# Reading the interface of a minibinder, mutation by mutation

The starting design is a 90-residue, three-helix minibinder that rests mainly on its first two helices. Its target is a ketosteroid isomerase-like/quercetin dioxygenase-like cupin family protein from Nocardiopsaceae, possibly just one domain of it. All structures and binding changes here are computational predictions, not measurements.

Target sequence: MSIKEETPHRFNAGELRHALEDKDLDAMLGLFTNDAEYRIVSKSSPPSSPHVLRGRDQIGEFIRDVFSRDLNHELKNVVVEGDHVAYEDLCTYGDGTRVIGVCMADLDNGRISRVTDVESWDEESAKTEPSEAQSGDFSAPGETRTFDHGRLDLVHIGGGSVGRFQLEPGWQWSTHIKPMVGTELCQSEHFAYHISGTLHVRMADGSEFTLGPGQVAHIPPGHDAWVEGDEAVVILDWTGAKHYAQR

Starting binder: MLTREEVYKILREEKEEFREKFFKKYPKFKKYKEILYMYIGNFMIQAATELNEEGVEDMTEEELRKEIRKYLKELEKELKRVKRELQGRR

Modelled complex:
Amino acid sequence: MSIKEETPHRFNAGELRHALEDKDLDAMLGLFTNDAEYRIVSKSSPPSSPHVLRGRDQIGEFIRDVFSRDLNHELKNVVVEGDHVAYEDLCTYGDGTRVIGVCMADLDNGRISRVTDVESWDEESAKTEPSEAQSGDFSAPGETRTFDHGRLDLVHIGGGSVGRFQLEPGWQWSTHIKPMVGTELCQSEHFAYHISGTLHVRMADGSEFTLGPGQVAHIPPGHDAWVEGDEAVVILDWTGAKHYAQR
Amino acid sequence: MLTREEVYKILREEKEEFREKFFKKYPKFKKYKEILYMYIGNFMIQAATELNEEGVEDMTEEELRKEIRKYLKELEKELKRVKRELQGRR
């Protein structure tokens, strides 16, 4: 196997445009050095854990997959300066969904030796009608879940959910919810407004606190909680209710 | 012994079969098909990287397909999670 041998090459933005817009895999791979690195950063591979492809084989499989999809590429905003190239690759799928890759590339003898590809995408079809104002009412919830010593009413609105918990005295997550979900501690993140009662919370690190009427709280994953005293706890929760108490 | 090229070919075959079966099993996911194809593609390329770095060349083709199918089980779970998030944003 040849370690590194490539004819000197002058980077040509027209060749990049052809390779992407005509989905020419061989032309696209010809733009890379044999040992190139392709780093993908996105919601699915965030900066702390990027998806890194090394060498033409891995990069080739990625590009083959992308070129096999029902999408069109549009190369935009190409800048070539010295041994650096920046460009946008706007992909439009057959249903109108768009994915944009913003790419920063380094050249070695005119071939791409490194790319950082930051990607963002639509999460709904562009053919979807615009959102309308919506309202909901907990007296007629879209979904209700009951469990021992408690009830959760869900209102599904604006692409999200708001839950109203009603927890009776004696309720404790580790007693009444843990058997249903199977984790040692509650792994739900909560962003919530407390209407009534006193909720005691214990975090995995041993810290404890209480929440009562009028308080707004963010509770990270990894906690136990229980109703303190004789008054029922009522909470509105914007973050953790959607999948709460499901197997 | 399997070459790296043969490993990629087998991965592509299993990915394509998974895609067909998944949307047949879950027809309501078809409205998210294009974004789910992106998730599937990216997941499988990551799986390919991990398998090649683990040195799967000593496996038979049948053994490799069994290892890939373990990744596909995890992928199915991930796609169900993604669908719930997409529905929650409606």

Binder helix 1 follows a target helix carrying Asp57, Glu61, Arg64 and Asp65. Helix 2 crosses the target's strand residues His51, Tyr93, Val99 and Trp121, while helix 3 touches a target loop at Glu123. All mutations are in the binder, and each candidate is built from, and compared with, the best design so far.

## I35V

What happens when Ile35 in helix 2 loses one carbon? Predicted binding is reduced. Isoleucine packs against the target's Trp121, whereas the valine candidate has no reliable pose. The shorter side chain may cover the indole ring less well.

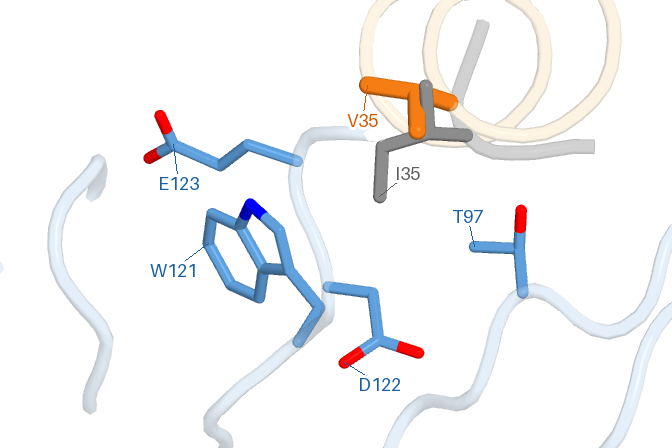
I35V near target Trp121 and Glu123, with the old side chain gray, the new one orange and target residues blue. Dashes in these pictures mark polar contacts in a single prediction; some don't hold up in repeat predictions, and the text doesn't count them.

## R12E and G88T

How does a charge reversal in helix 1 fare alongside a threonine in the tail? The pair is predicted to destabilize the complex. Arg12 forms a salt bridge with target Glu61, while Gly88 has no lasting contact. The candidate's placement is uncertain. Losing the bridge is a plausible cause, but the two mutations are not separated here.

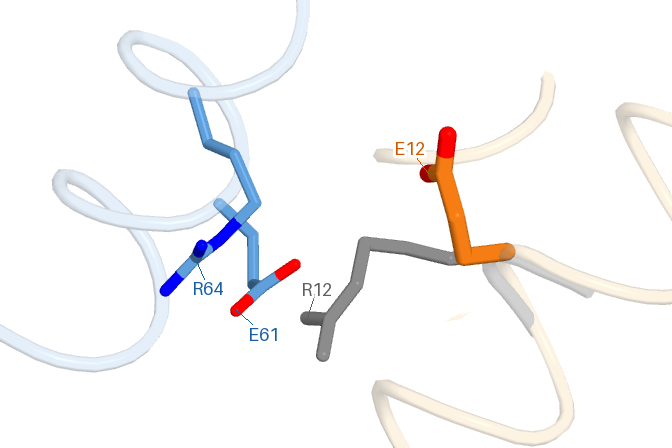
R12E, laid onto the earlier pose, beside target Glu61 and Arg64.

## R4L, Y37M, I45L and R89P

What do four substitutions spread along the chain do? Together they score below the best design so far. Originally, Arg4 rests on target Asp57, Tyr37 grazes Arg69, Ile45 packs against His51, Glu61 and Phe62, and Arg89 lies near the similarly charged Lys43. No dependable pose emerges afterward, and no single mutation can be blamed.

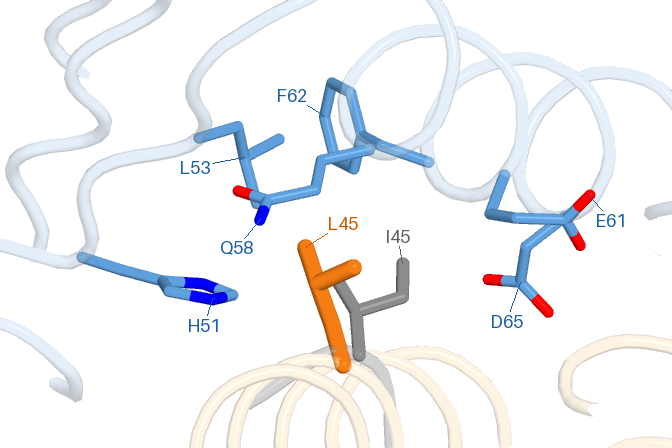
I45L, laid onto the earlier pose, among target His51, Glu61 and Phe62.

## I45S

Does a small polar residue suit position 45 in helix 2? Serine is predicted to stabilize the complex, and I45S is carried forward. It gives up isoleucine's packing on target Glu61 and Phe62, but stays against His51 and adds a hydrogen bond to it. A hydroxyl may suit this partly polar spot better than a bulky hydrocarbon.

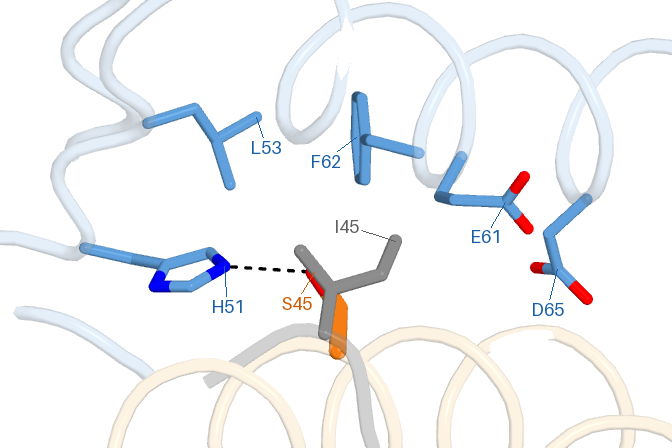
I45S with target His51, Glu61 and Phe62.

## Y37Q, Y39F, S45G and Q46L

How does helix 2 respond to four mutations at once? Predicted binding is sharply reduced, and the pose becomes unreliable. In the best design so far, Tyr39 hydrogen-bonds to target Trp121, Ser45 does so to His51, Gln46 packs on His51, and Tyr37 skims Arg69. The mutations remove both hydrogen-bonding hydroxyls, and glycine tends to loosen a helix. Any of these changes could contribute.

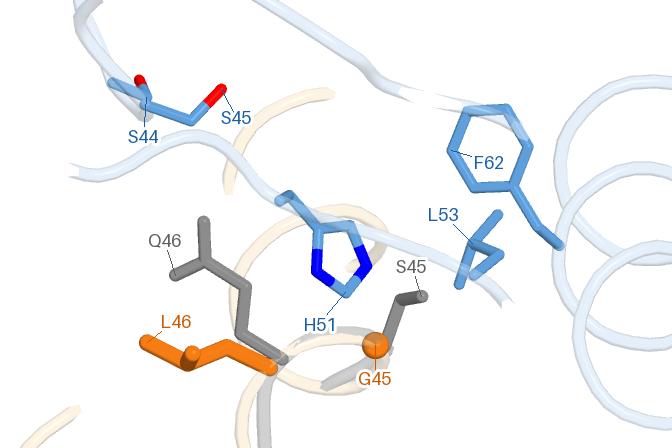
S45G and Q46L, laid onto the earlier pose, near target Ser44 and His51.

## R89H

What does histidine do in place of Arg89 in the tail? Predicted binding is essentially unchanged, so arginine stays. Arginine only brushes target Glu124 and Gly159, and histidine only brushes Glu124. Such glancing contacts probably contribute little.

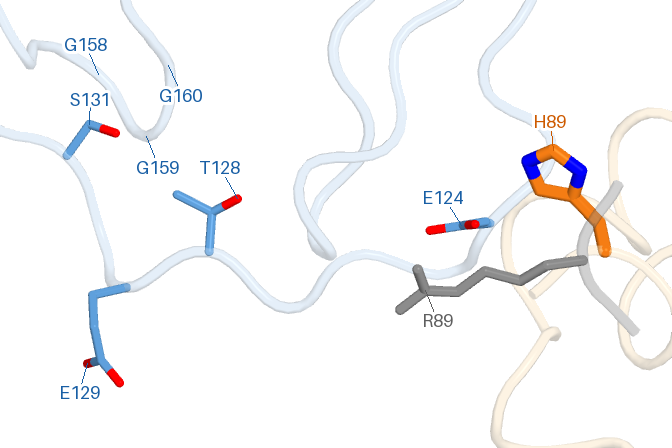
R89H near target Glu124 and Gly159.

## Y39R

Can arginine stand in for Tyr39 in helix 2? The swap is computed to be unfavorable. Tyrosine both packs against target Trp121 and hydrogen-bonds to it. Arginine does neither, merely grazing Ser44 as the binder shifts. This suggests that the aromatic ring and its hydroxyl help seat the helix.

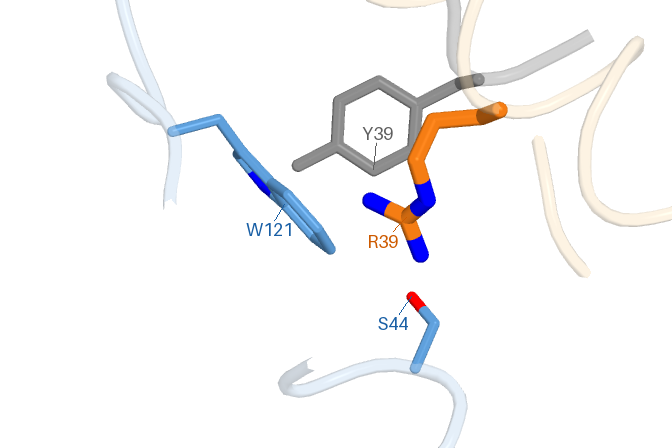
Y39R with target Ser44 and Trp121.

## R84E and Q87L

What follows from two mutations near the end of helix 3? The candidate scores about level with the best design so far and is not kept. Arg84's faint contact with target His243 disappears, and neither glutamine nor leucine at 87 engages the target steadily. Although the pose moves, these positions seem peripheral.

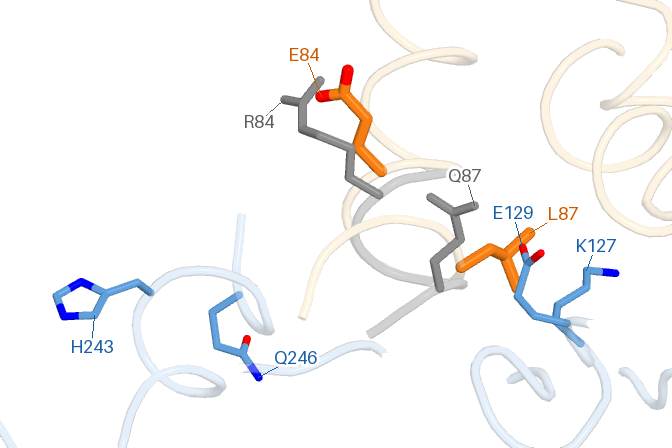
R84E and Q87L with target Lys127, Glu129, His243 and Gln246.

## Y8L

Is leucine interchangeable with Tyr8 in helix 1? The mutation is predicted to destabilize the complex severely. Tyrosine lies against target Asp57 and Glu61, and with leucine the binder finds no well-defined position. A broad, flat ring may cover this face of the target helix in a way that a branched side chain cannot.

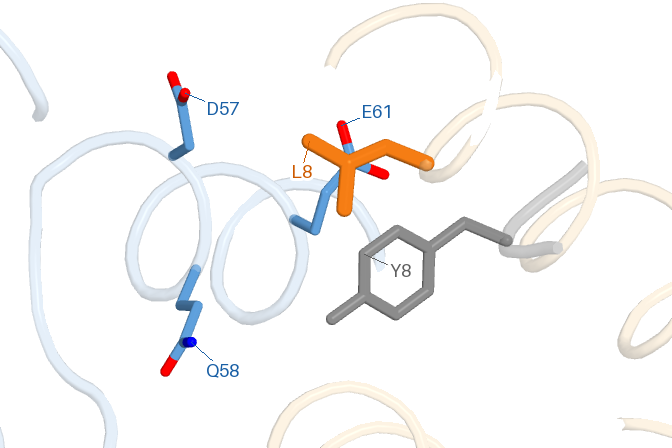
Y8L beside target Asp57, Gln58 and Glu61.

## Q46A

What comes of trimming Gln46 in helix 2 to alanine? The candidate scores below the best design so far. Both residues pack on target His51, and the alanine version even adds a backbone hydrogen bond, so the contacts do not explain the result. A longer side chain may simply bury more surface.

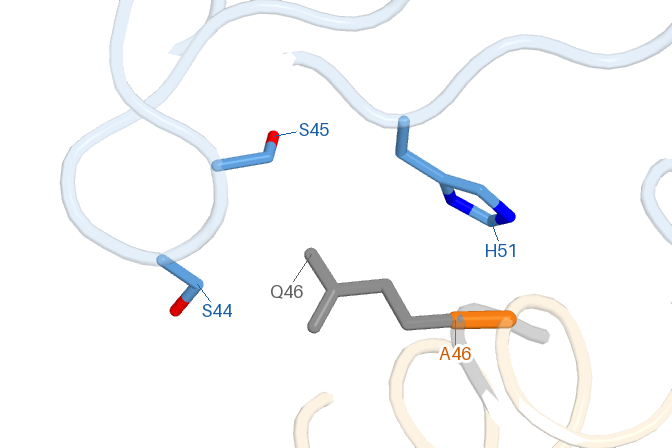
Q46A with target Ser44, Ser45 and His51.

## Y8F and Q46M

How do phenylalanine at 8 and methionine at 46 perform together? Predicted binding is improved, and both are carried forward. Phe8 keeps tyrosine's packing on target Asp57 and Glu61, while Met46 keeps glutamine's on His51. Elsewhere, binder Arg89 approaches the positive target Lys43.

These contacts neither explain the gain nor assign it to one mutation. Set beside Y8L, however, the result suggests that position 8 needs its ring more than its hydroxyl.

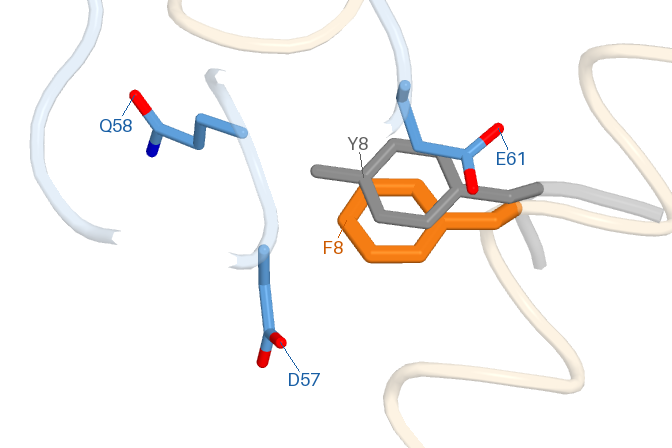
Y8F beside target Asp57, Gln58 and Glu61.

## E34I

What if Glu34 in helix 2 becomes isoleucine? The change is computed to be strongly unfavorable. Glutamate packs on target Tyr93 and Asp95, despite sitting near the negative Asp70. Isoleucine removes that like-charge pairing, yet yields no trustworthy pose. A short, branched hydrocarbon may lack the reach or polarity these loops call for.

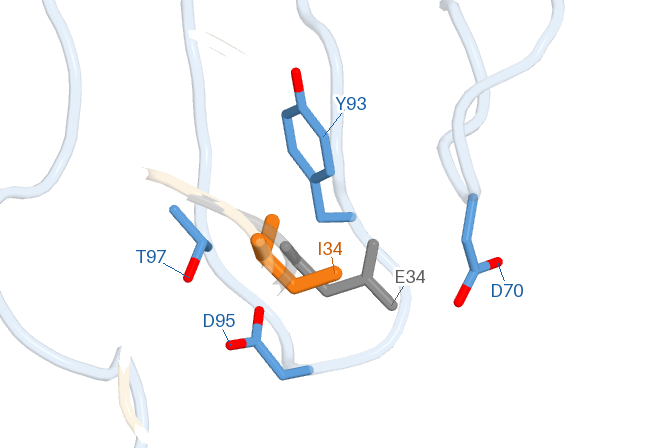
E34I among target Asp70, Tyr93, Asp95 and Thr97.

## N52L

How does leucine compare with Asn52 in helix 2? It scores above the best design so far, and N52L is kept. Asparagine hardly reaches target Gln58, whereas leucine packs against it, and binder Phe8 now does too. The two nonpolar side chains probably shelter the glutamine's carbon stem, showing how a polar target residue can still offer a packing surface.

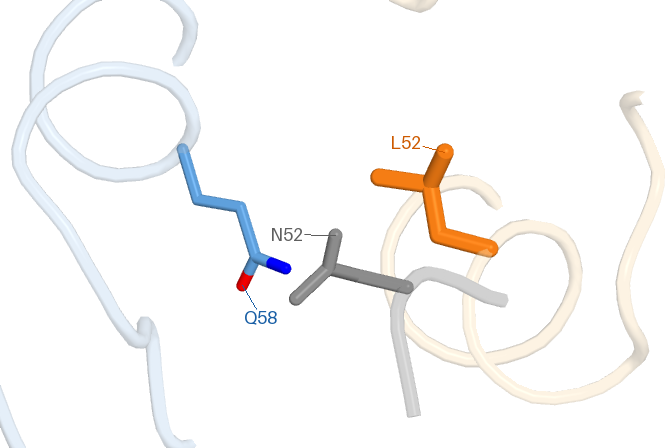
N52L next to target Gln58.

## Y32D

What is the effect of aspartate in place of Tyr32 in helix 2? Predicted binding holds about steady, and tyrosine remains. Tyrosine has no persistent target contact, and aspartate only skims Glu124 and Ser125. This position appears to sit at the margin of the interface.

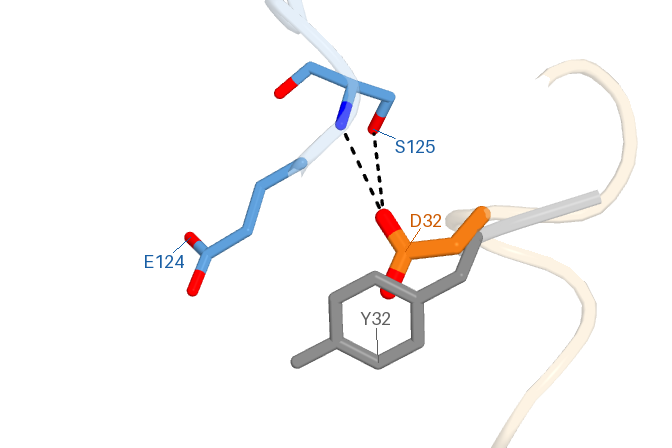
Y32D near target Glu124 and Ser125, with the old binder laid onto the new pose.

## E34Y, A48Q, E85R and Q87E

What results from two mutations each in helices 2 and 3? The set is predicted to stabilize the complex, and all four are carried forward. Tyr34 replaces glutamate's like-charge encounter with target Asp70 with a hydrogen bond, and packs on Asp70, Tyr93, Gly94 and Asp95. Position 85 trades a salt bridge with target Lys43 for one with Glu123. Gln48 lightly touches target Gln58 and Glu61, where alanine made no steady contact, and position 87 stays unengaged.

Elsewhere, binder Tyr39 gains a hydrogen bond to Glu123, while Phe8 loses its packing on Gln58 and Asn42 its hydrogen bond to target Arg69. Tyr34 and Arg85 are plausible contributors, but neither is tested alone. Unlike isoleucine, tyrosine offers both reach and a polar tip at 34.

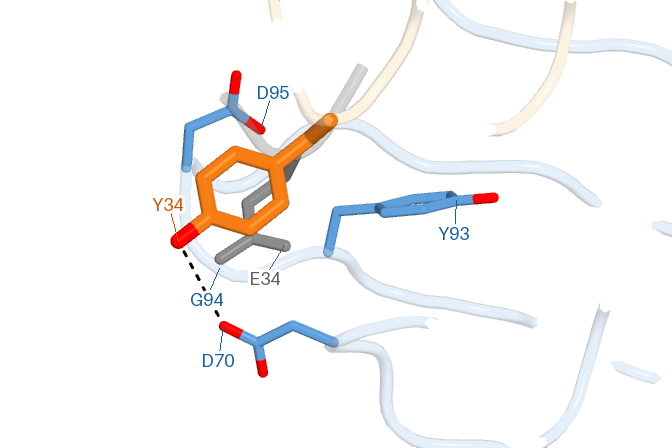
E34Y among target Asp70, Tyr93, Gly94 and Asp95.

## R4F

How does phenylalanine fare in place of Arg4 in helix 1? Predicted binding is reduced. Arginine now forms a salt bridge with target Asp57, whereas phenylalanine makes no consistent contact. Binder Asn42 regains its hydrogen bond to target Arg69, apparently without making up for the lost charge pair.

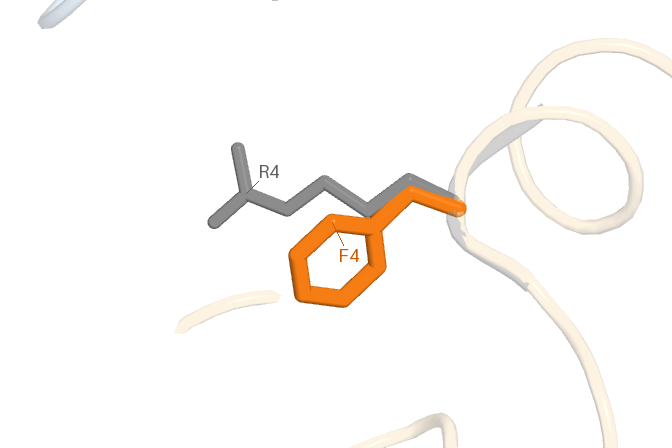
R4F, with the old binder laid onto the new pose and no target residue close enough to draw.

## R12E

What does reversing the charge of Arg12 do on its own? The candidate scores far below the best design so far. Arginine bridges to target Glu61 and packs on Arg64, despite their shared charge. Glutamate holds neither contact, although binder Asn42 again bonds to target Arg69. Pairing with Glu61 seems to outweigh any repulsion from Arg64, consistent with the earlier candidate carrying R12E.

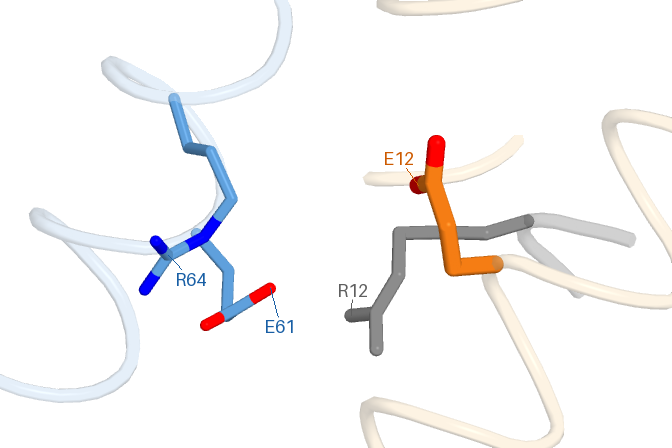
R12E beside target Glu61 and Arg64.

## The resulting design

The best design overall carries Y8F, E34Y, I45S, Q46M, A48Q, N52L, E85R and Q87E. It scores far above the starting design, and its interface is predicted with confidence.

Final binder: MLTREEVFKILREEKEEFREKFFKKYPKFKKYKYILYMYIGNFMSMAQTELLEEGVEDMTEEELRKEIRKYLKELEKELKRVKRRLEGRR

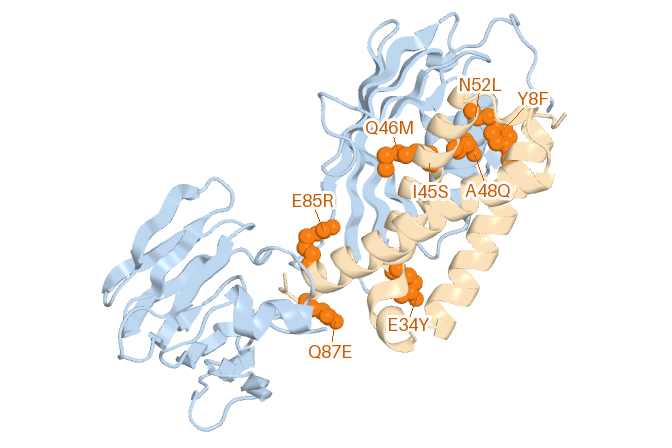
The whole final complex, with the target pale blue, the binder pale orange and the side chains that differ from the start as orange spheres.

## What this target wants from a binder

Along the target's acidic helix, the predictions favor positive charges around an aromatic ring. Binder Arg4 pairs with Asp57 and Arg12 with Glu61, while Phe8 packs between them. Lys15 also pairs with target Asp65, though it is never varied.

On binder helix 2, they favor Ile35 and Tyr39 against target Trp121, joined by the untested Met38. Target His51 is best served by a small hydrogen-bonding serine at 45, and target Gln58 by leucine at 52. With less certainty, because they arrive with other mutations, the predictions also favor methionine at 46 against His51, tyrosine at 34 against Asp70 and Tyr93, and arginine at 85 against Glu123.

The predictions argue against removing the positive charge at 4 or reversing it at 12, giving up the rings at 8 and 39, shortening 35 to valine or 46 to alanine, and placing isoleucine at 34. The marginal binder positions 32, 84, 87 and 89 appear to offer little leverage.